Interviewer: The target is the reverse transcriptase/retrotransposon-derived protein RNase H-like domain-containing protein from Austropuccinia psidii MF-1.

Target sequence: MAVDRVKAFESLKQALTTTPLLLMPDFKIPFKLYIDASRDGLGAALHQVQIIKDKPVEGPICFLSRKIKPTEARYGASQMECLCIVWALEKLNYFLGGCVF

Starting nanobody: QVQLVESGGGSVQAGGSLRLSCVASGDTGIIGTLGWFRQAPGKEREGVAALIRSDGRTYYADSVKGRFTVSLDNAKNTVYLQMNSLKPEDTALYYCAASNLEFSGGLREALYGYWGQGTQVTVSA

The predicted pose of the binder on its target:
């Protein structure tokens, strides 16, 4: 299943163009993971929905990016998405602990 | 730590129905996605159905769409798989799985860190 590229791209773009208000992680509730995989690079944004002043607020916890390696440039779209997911899960292990590959 | 226990497996003739249950216990507040996977003899484990806990969105493998329904009873921490119009190719060991992620398209095994022991479903011709 494809990850919603638009949401991952929008979250990363917002972080690069503004001073983002990052949420402190709440390890008692789930995380949301947004992935964007393309020939230009791999991106991920980790979010949560937290109750702040009695209202649900979705905000970013962490952002990741990296460039595509030369050996990866030949991958199809499905392989690139899988690569991005595996890479993001590995890098975010501090937050996600129980999502073992 | 999350523990998952499946039940409801059994034998049925083709065209029949079964309902699998999976009870989650432990630190269930961290669960963002619940899924069902299956493994037939000699085959790799595959995703069957998944449900995003916060909004109830569901995802199904093409081979089961229209026949299987995943649902959640939050009060009982129990996810169900209603399997209708069963075929012999549905014969497999069915696993319940959970993730601390909400992730669109949650049929990928790598997203799940918590697994049950499996319950056998056998569909005879």
């Amino acid at each position: 299943m494809a990850v919603d590229r638009v949401k991952a791209f929008e979250s990363l773009k917002q972080a690069l163009t503004t001073t983002p208000l990052l949420l402190m992680p709440d390890f008692k509730i789930p995380f949301k993971l947004y992935i964007d995989a393309s020939r230009d690079g791999l991106g991920a944004a980790l979010h949560q929905v937290q109750i702040i002043k009695d209202k649900p607020v979705e905000g970013p916890i962490c952002f990741l990016s990296r460039k595509i390696k030369p050996t990866e440039a030949r991958y199809g779209a499905s392989q690139m998405e899988c690569l991005c997911i595996v890479w993001a899960l590995e890098k975010l292990n501090y937050f996600l602990g129980g999502c073992v590959f | 730590q999350v523990q998952l226990v499946e039940s409801g497996g059994g034998s049925v003739q083709a065209g029949g129905s079964l309902r699998l249950s999976c009870v989650a216990s432990g630190d269930t507040g961290i669960i963002g996605t619940l899924g069902w996977f299956r493994q037939a003899p000699g085959k790799e484990r595959e995703g069957v159905a998944a449900l995003i806990r916060s909004d109830g969105r569901t995802y199904y493998a093409d081979s089961v769409k229209g026949r299987f329904t995943v649902s959640l009873d939050n009060a009982k921490n129990t996810v169900y798989l209603q399997m209708n119009s069963l075929k012999p190719e549905d014969t497999a060991l069915y696993y319940c799985a959970a993730s601390n992620l909400e992730f669109s398209g949650g049929l990928r095994e790598a997203l799940y860190g918590y697994w049950g022991q499996g319950t056998q479903v056998t569909v005879s011709a």

Designer: All structures and outcomes here are computed predictions, with nothing measured in a lab.

Interviewer: Numbering sequentially along each chain, what does I31G in the binder's CDR1 do?

Designer: It scores far below the starting design, our reference. The isoleucine only grazes target P30, yet with glycine the binder cannot be placed reliably. That contact hardly explains the loss; extra loop flexibility might.

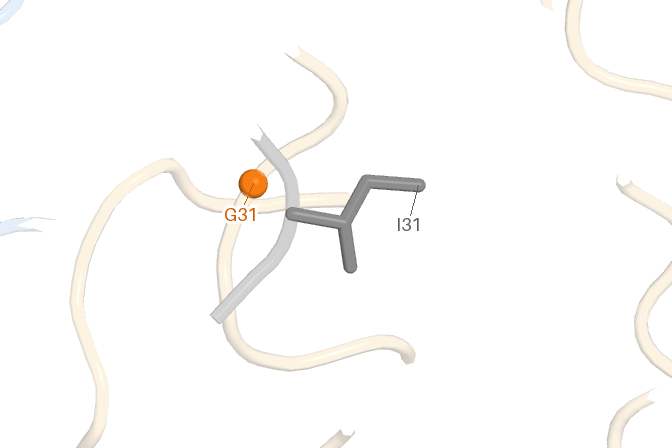
Close-up of I31G, with the old side chain gray and the new orange; target residues, blue elsewhere, are too distant to draw. Only one of the repeated predictions is pictured each time, with dashes for its possible hydrogen bonds; the text goes by what most predictions agree on, which may be fewer bonds.

Interviewer: What about E102D in CDR3?

Designer: Predicted affinity decreases sharply. The glutamate lies against target K32 while its backbone hydrogen-bonds to those of target F31 and L33. Aspartate keeps the charge but gives no dependable pose, perhaps because it is shorter and less suited to strand pairing.

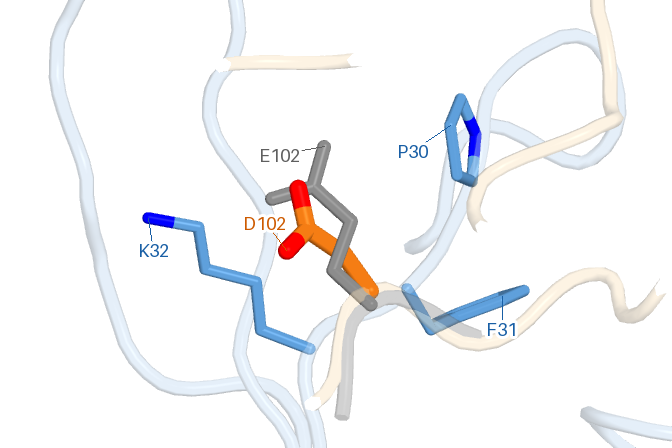
E102D overlaid on the reference pose, with target P30, F31 and K32.

Interviewer: And E102M together with Y114W, also in CDR3?

Designer: The pair is strongly disfavored by the calculation. Methionine removes the charge beside target K32, and tryptophan enlarges a residue that skims target G98. No clear binding mode emerges, and either substitution could be responsible.

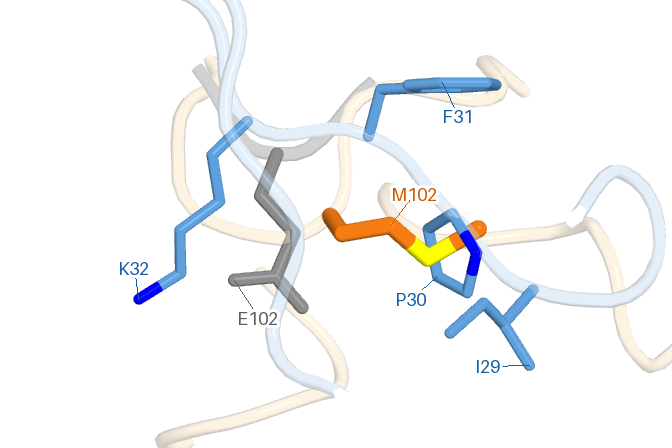
E102M overlaid on the reference pose, near target F31 and K32.

Interviewer: How do L101V and G113Y fare in that loop?

Designer: They are expected to hurt badly. Binder L101 rests on a hydrophobic patch of target F31, L33 and L96, while binder G113 brushes target G98, C99 and V100. Shortening one and enlarging the other leaves the complex uncertain.

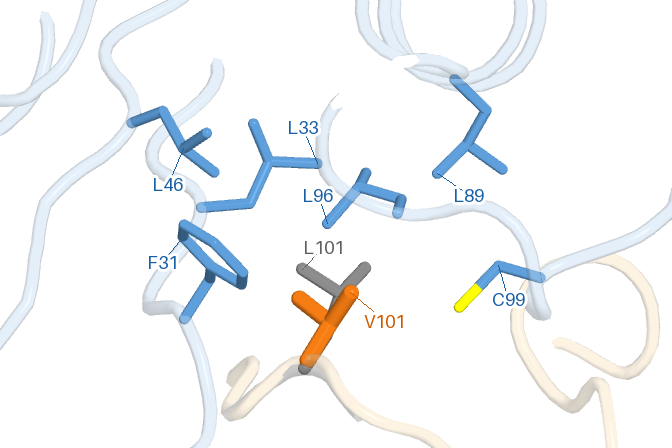
L101V overlaid on the reference pose, among target F31, L33 and L96.

Interviewer: Suppose the binder takes L101R and S104E.

Designer: That variant scores far below the reference, without a reliable pose. Arginine would bring charge into the hydrophobic patch, a plausible penalty, though glutamate also replaces a serine lightly touching target M1 and A2.

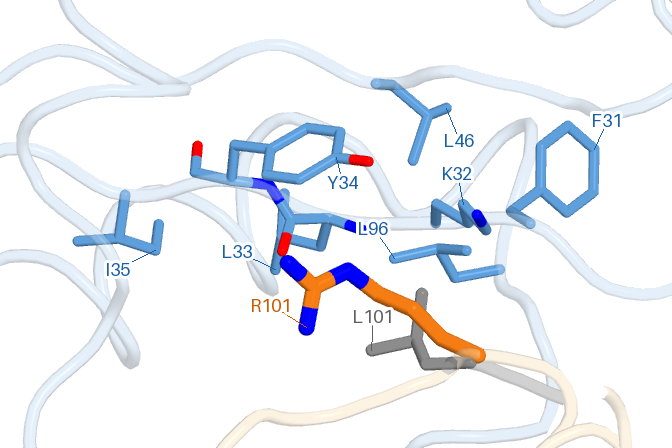
L101R overlaid on the reference pose, near target F31, L33 and I35.

Interviewer: What happens with L101I and R108L in CDR3?

Designer: Predicted affinity decreases, and the binder sits differently. Isoleucine keeps target L33 but exchanges target F31 and L96 for F101. Binder position 108 gives up target I85 for a faint touch on target C82. Their effects cannot be separated here.

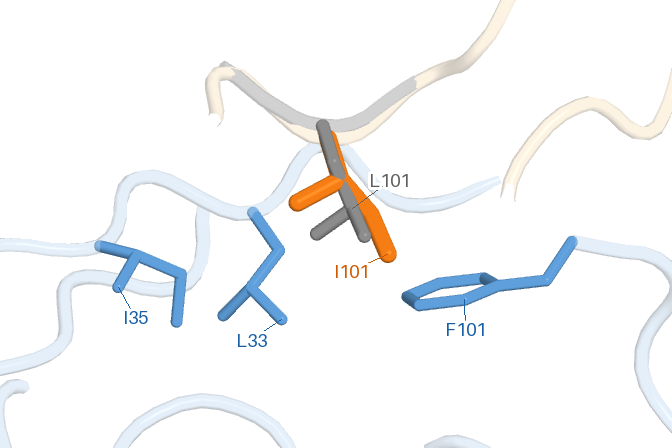
L101I with the old binder laid onto the new pose, beside target L33, I35 and F101.

Interviewer: And L101W with G113K?

Designer: The combination is predicted to be strongly deleterious, with no settled placement. Tryptophan may be too bulky for the leucine's patch, or lysine may fit poorly where glycine skirts target G98 through V100.

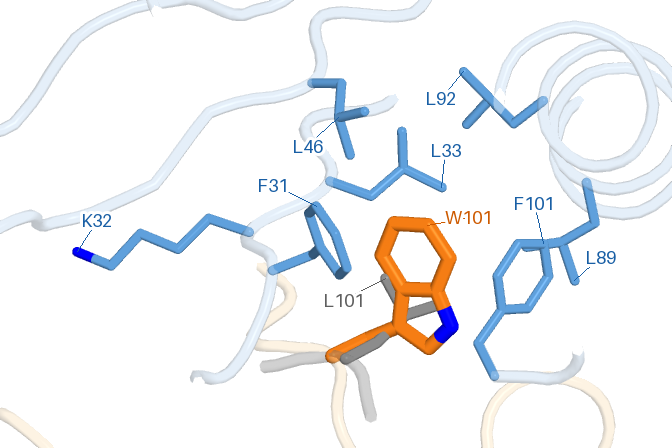
L101W among target F31, L33, L46 and L89.

Interviewer: What does G105R do in CDR3?

Designer: It is expected to hurt greatly. The glycine has no consistent target contact, so lost contacts don't explain why the pose becomes uncertain. The loop may need glycine's flexibility or small size.

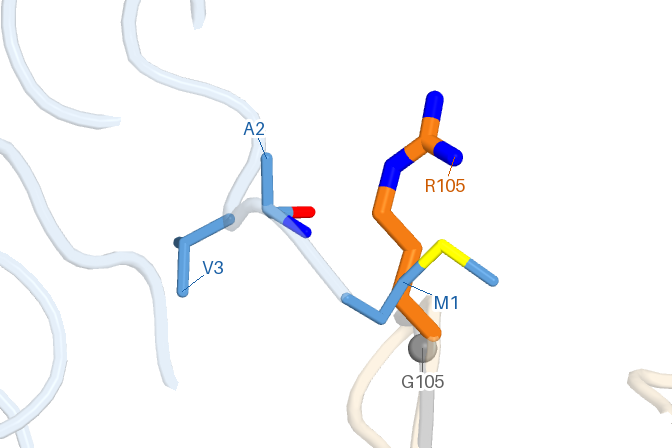
G105R overlaid on the reference pose, near target M1, A2 and V3.

Interviewer: What about L101V alone?

Designer: It scores far below the reference, so valine suffices to unsettle the complex without G113Y. It probably reaches less well than leucine toward target F31, L33 and L96.

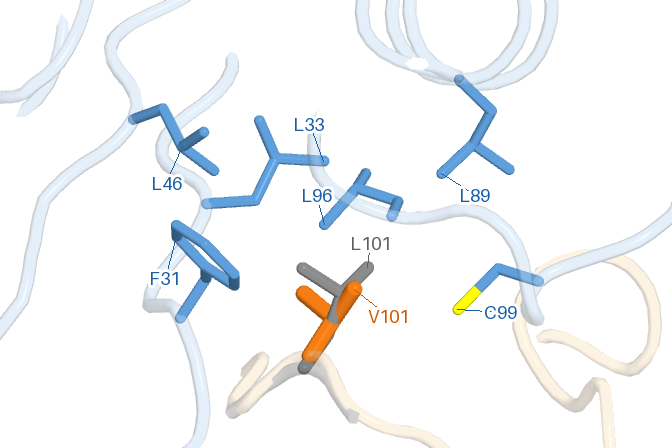
L101V overlaid on the reference pose, facing target F31, L33 and L96.

Interviewer: And Y112S, further along CDR3?

Designer: That is predicted to be neutral, and the reference stays. Tyrosine only grazes target V100 and serine makes no lasting contact, suggesting the ring contributes little.

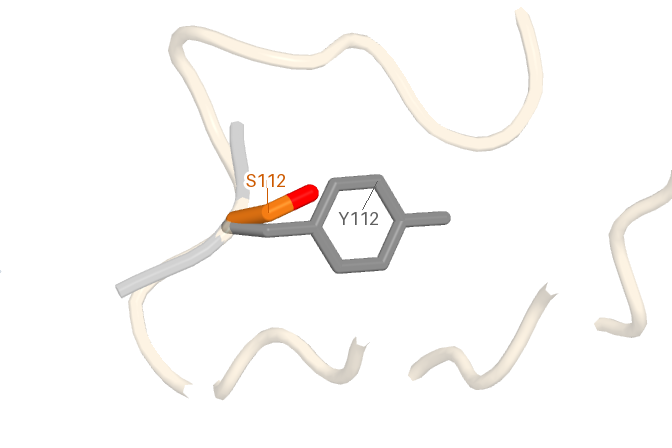
Y112S, with no target residue close enough to draw.

Interviewer: How does G29F in CDR1 compare?

Designer: It is disfavored. Glycine lightly touches target K28, I29 and P30, whereas phenylalanine brushes only K28 and P30. The ring gains no firm packing and may disturb the loop.

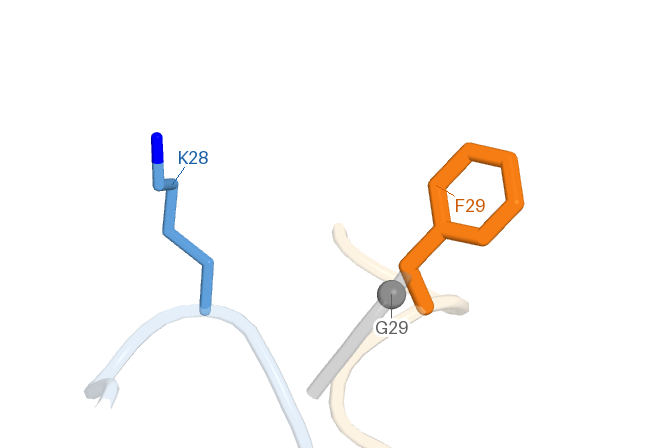
G29F beside target K28.

Interviewer: What about R108Y?

Designer: Predicted affinity increases, making this the new reference. Arginine leans on target I85, and tyrosine keeps that contact while adding target C82. An aromatic ring plausibly suits this nonpolar helical surface better than a charged side chain.

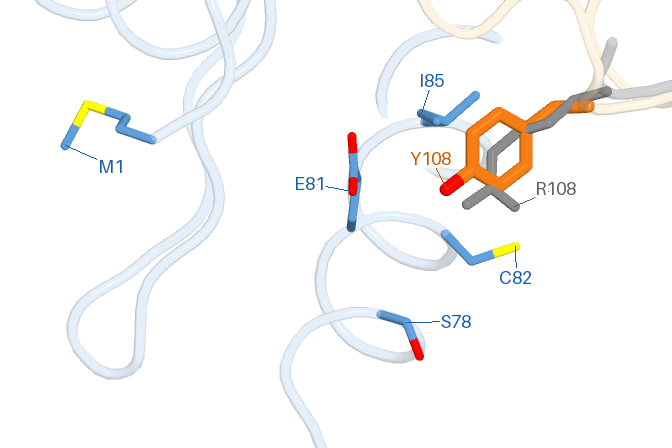
R108Y near target E81, C82 and I85.

Interviewer: With Y108 carried forward, what do I31F and L101S do?

Designer: They score far below the new reference and yield no trustworthy pose. Small, polar serine probably leaves the target's hydrophobic patch uncovered, although phenylalanine near target P30 may contribute.

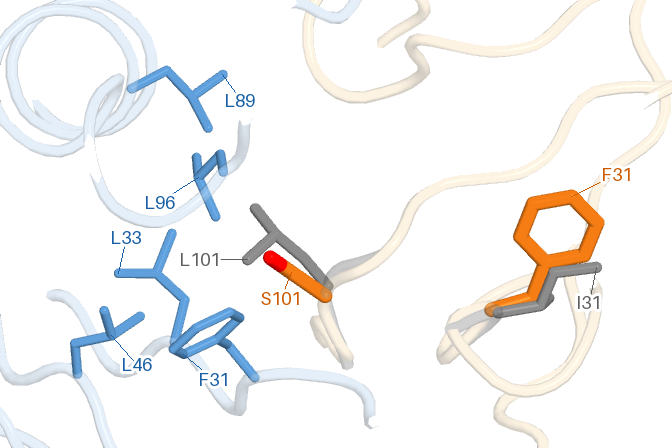
L101S and I31F overlaid on the reference pose, with target F31, L33 and L96.

Interviewer: And G32F in CDR1 with S104G in CDR3?

Designer: The calculation strongly disfavors them, leaving the placement unresolved. In this reference, binder S104 touches and hydrogen-bonds to target D4, and glycine removes its hydroxyl. Phenylalanine might also crowd target P30, which binder G32 just reaches.

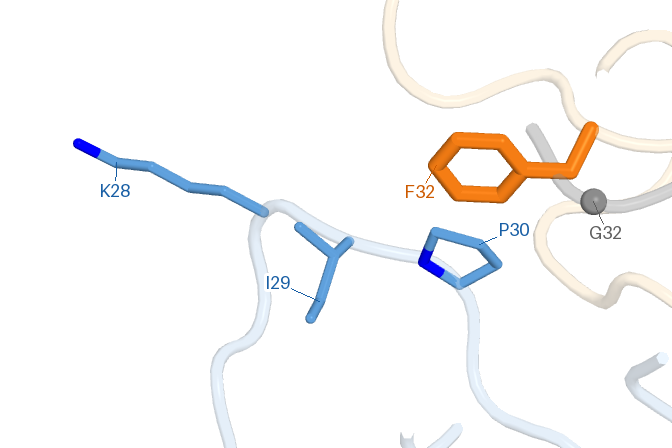
G32F beside target K28, I29 and P30.

Interviewer: What does F103L do in CDR3?

Designer: Predicted affinity decreases steeply. The ring lies against target I35 and I85, bridging a strand and a helix. Leucine gives no convincing pose, suggesting that hydrophobicity alone is insufficient.

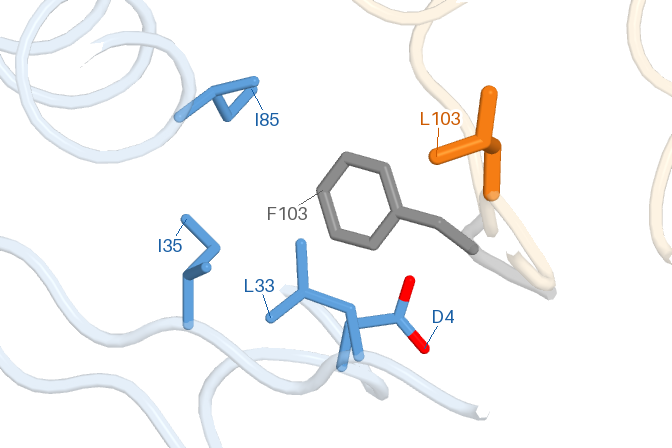
F103L overlaid on the reference pose, with target L33, I35 and I85.

Interviewer: And F103V combined with Y114F?

Designer: It scores about level with the reference and is not kept. Valine trades target I35 and I85 for L33, binder position 114 stays against target C99, and binder G113 gains a backbone hydrogen bond with that cysteine. This may compensate, but the contacts don't settle why valine is tolerated here when leucine alone is not.

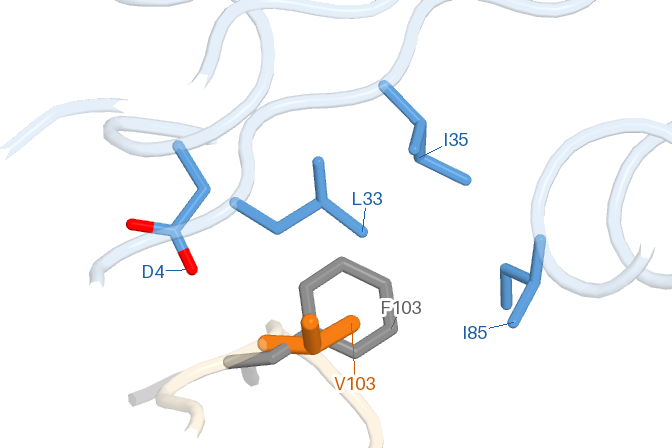
F103V near target L33, I35 and I85.

Interviewer: How about G32A with A110R in CDR3?

Designer: The pair is predicted to be beneficial and joins the reference. Alanine sits more firmly against target P30, while position 110 goes from grazing target L89 to forming a salt bridge with target E90. Binder N100 gains hydrogen bonds to the backbone of target F95 and G97, and binder L101 adds target K32, though binder Y114 loses its packing against target C99. Neither substitution can take sole credit.

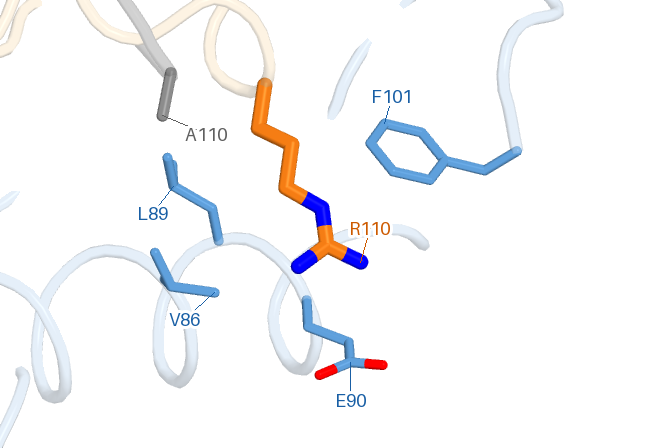
A110R beside target V86, L89 and E90.

Interviewer: On that background, what do L101I and G106P do?

Designer: They score above the reference and are kept. Isoleucine retains only target L96 from leucine's contacts with F31, K32, L33 and L96, and binder position 106 makes no steady contact either way. The contacts don't explain the gain, though proline may stiffen CDR3 usefully. Since L101I is disfavored alongside R108L, isoleucine itself may not be the advantage.

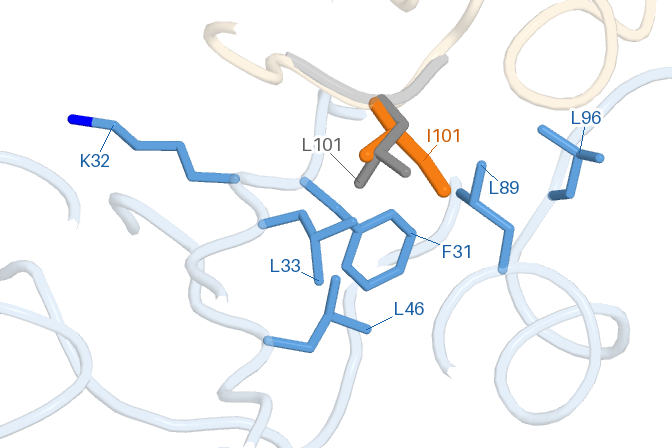
L101I among target F31, L33 and L96.

Interviewer: Which design is best overall?

Designer: The one carrying G32A, L101I, G106P, R108Y and A110R. It scores far above the start, with a confidently predicted interface.

Final sequence: QVQLVESGGGSVQAGGSLRLSCVASGDTGIIATLGWFRQAPGKEREGVAALIRSDGRTYYADSVKGRFTVSLDNAKNTVYLQMNSLKPEDTALYYCAASNIEFSGPLYERLYGYWGQGTQVTVSA

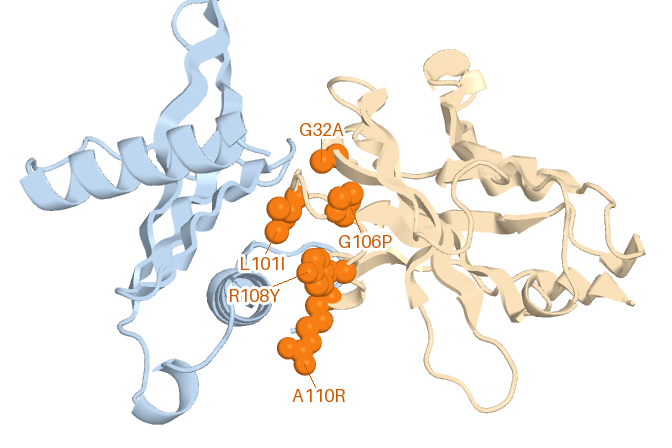
The final complex, with the target pale blue, the binder pale orange and side chains that differ from the start as orange spheres.

Interviewer: What does this target want from a binder?

Designer: The predictions favor a CDR3 that pairs with the target's strand, backbone to backbone, through binder N100 and E102 against target F31 and L33. They favor glutamate at 102 beside target K32, and leucine or, in the final context, isoleucine at 101 against target L96. Binder F103 covers target L33, I35 and I85, while aromatic Y108 and aliphatic L111 meet target I85 and L89 respectively.

Around that core, binder S104 hydrogen-bonds to target D4, and binder Y114 to the backbone of target G98. In CDR1, I30 meets target K28 and a small alanine at 32 fits against target P30. Binder R110 and P106 are favored only as parts of pairs, and the salt bridge to target E90 is not among the final design's main contacts.

The calculation disfavors shortening binder position 101 to valine or 102 to aspartate, along with leucine at 103, glycine at 31, and bulky replacements for G29 or G105. Charged, polar or very large residues at 101 also look unsuitable, though each appears only alongside another substitution.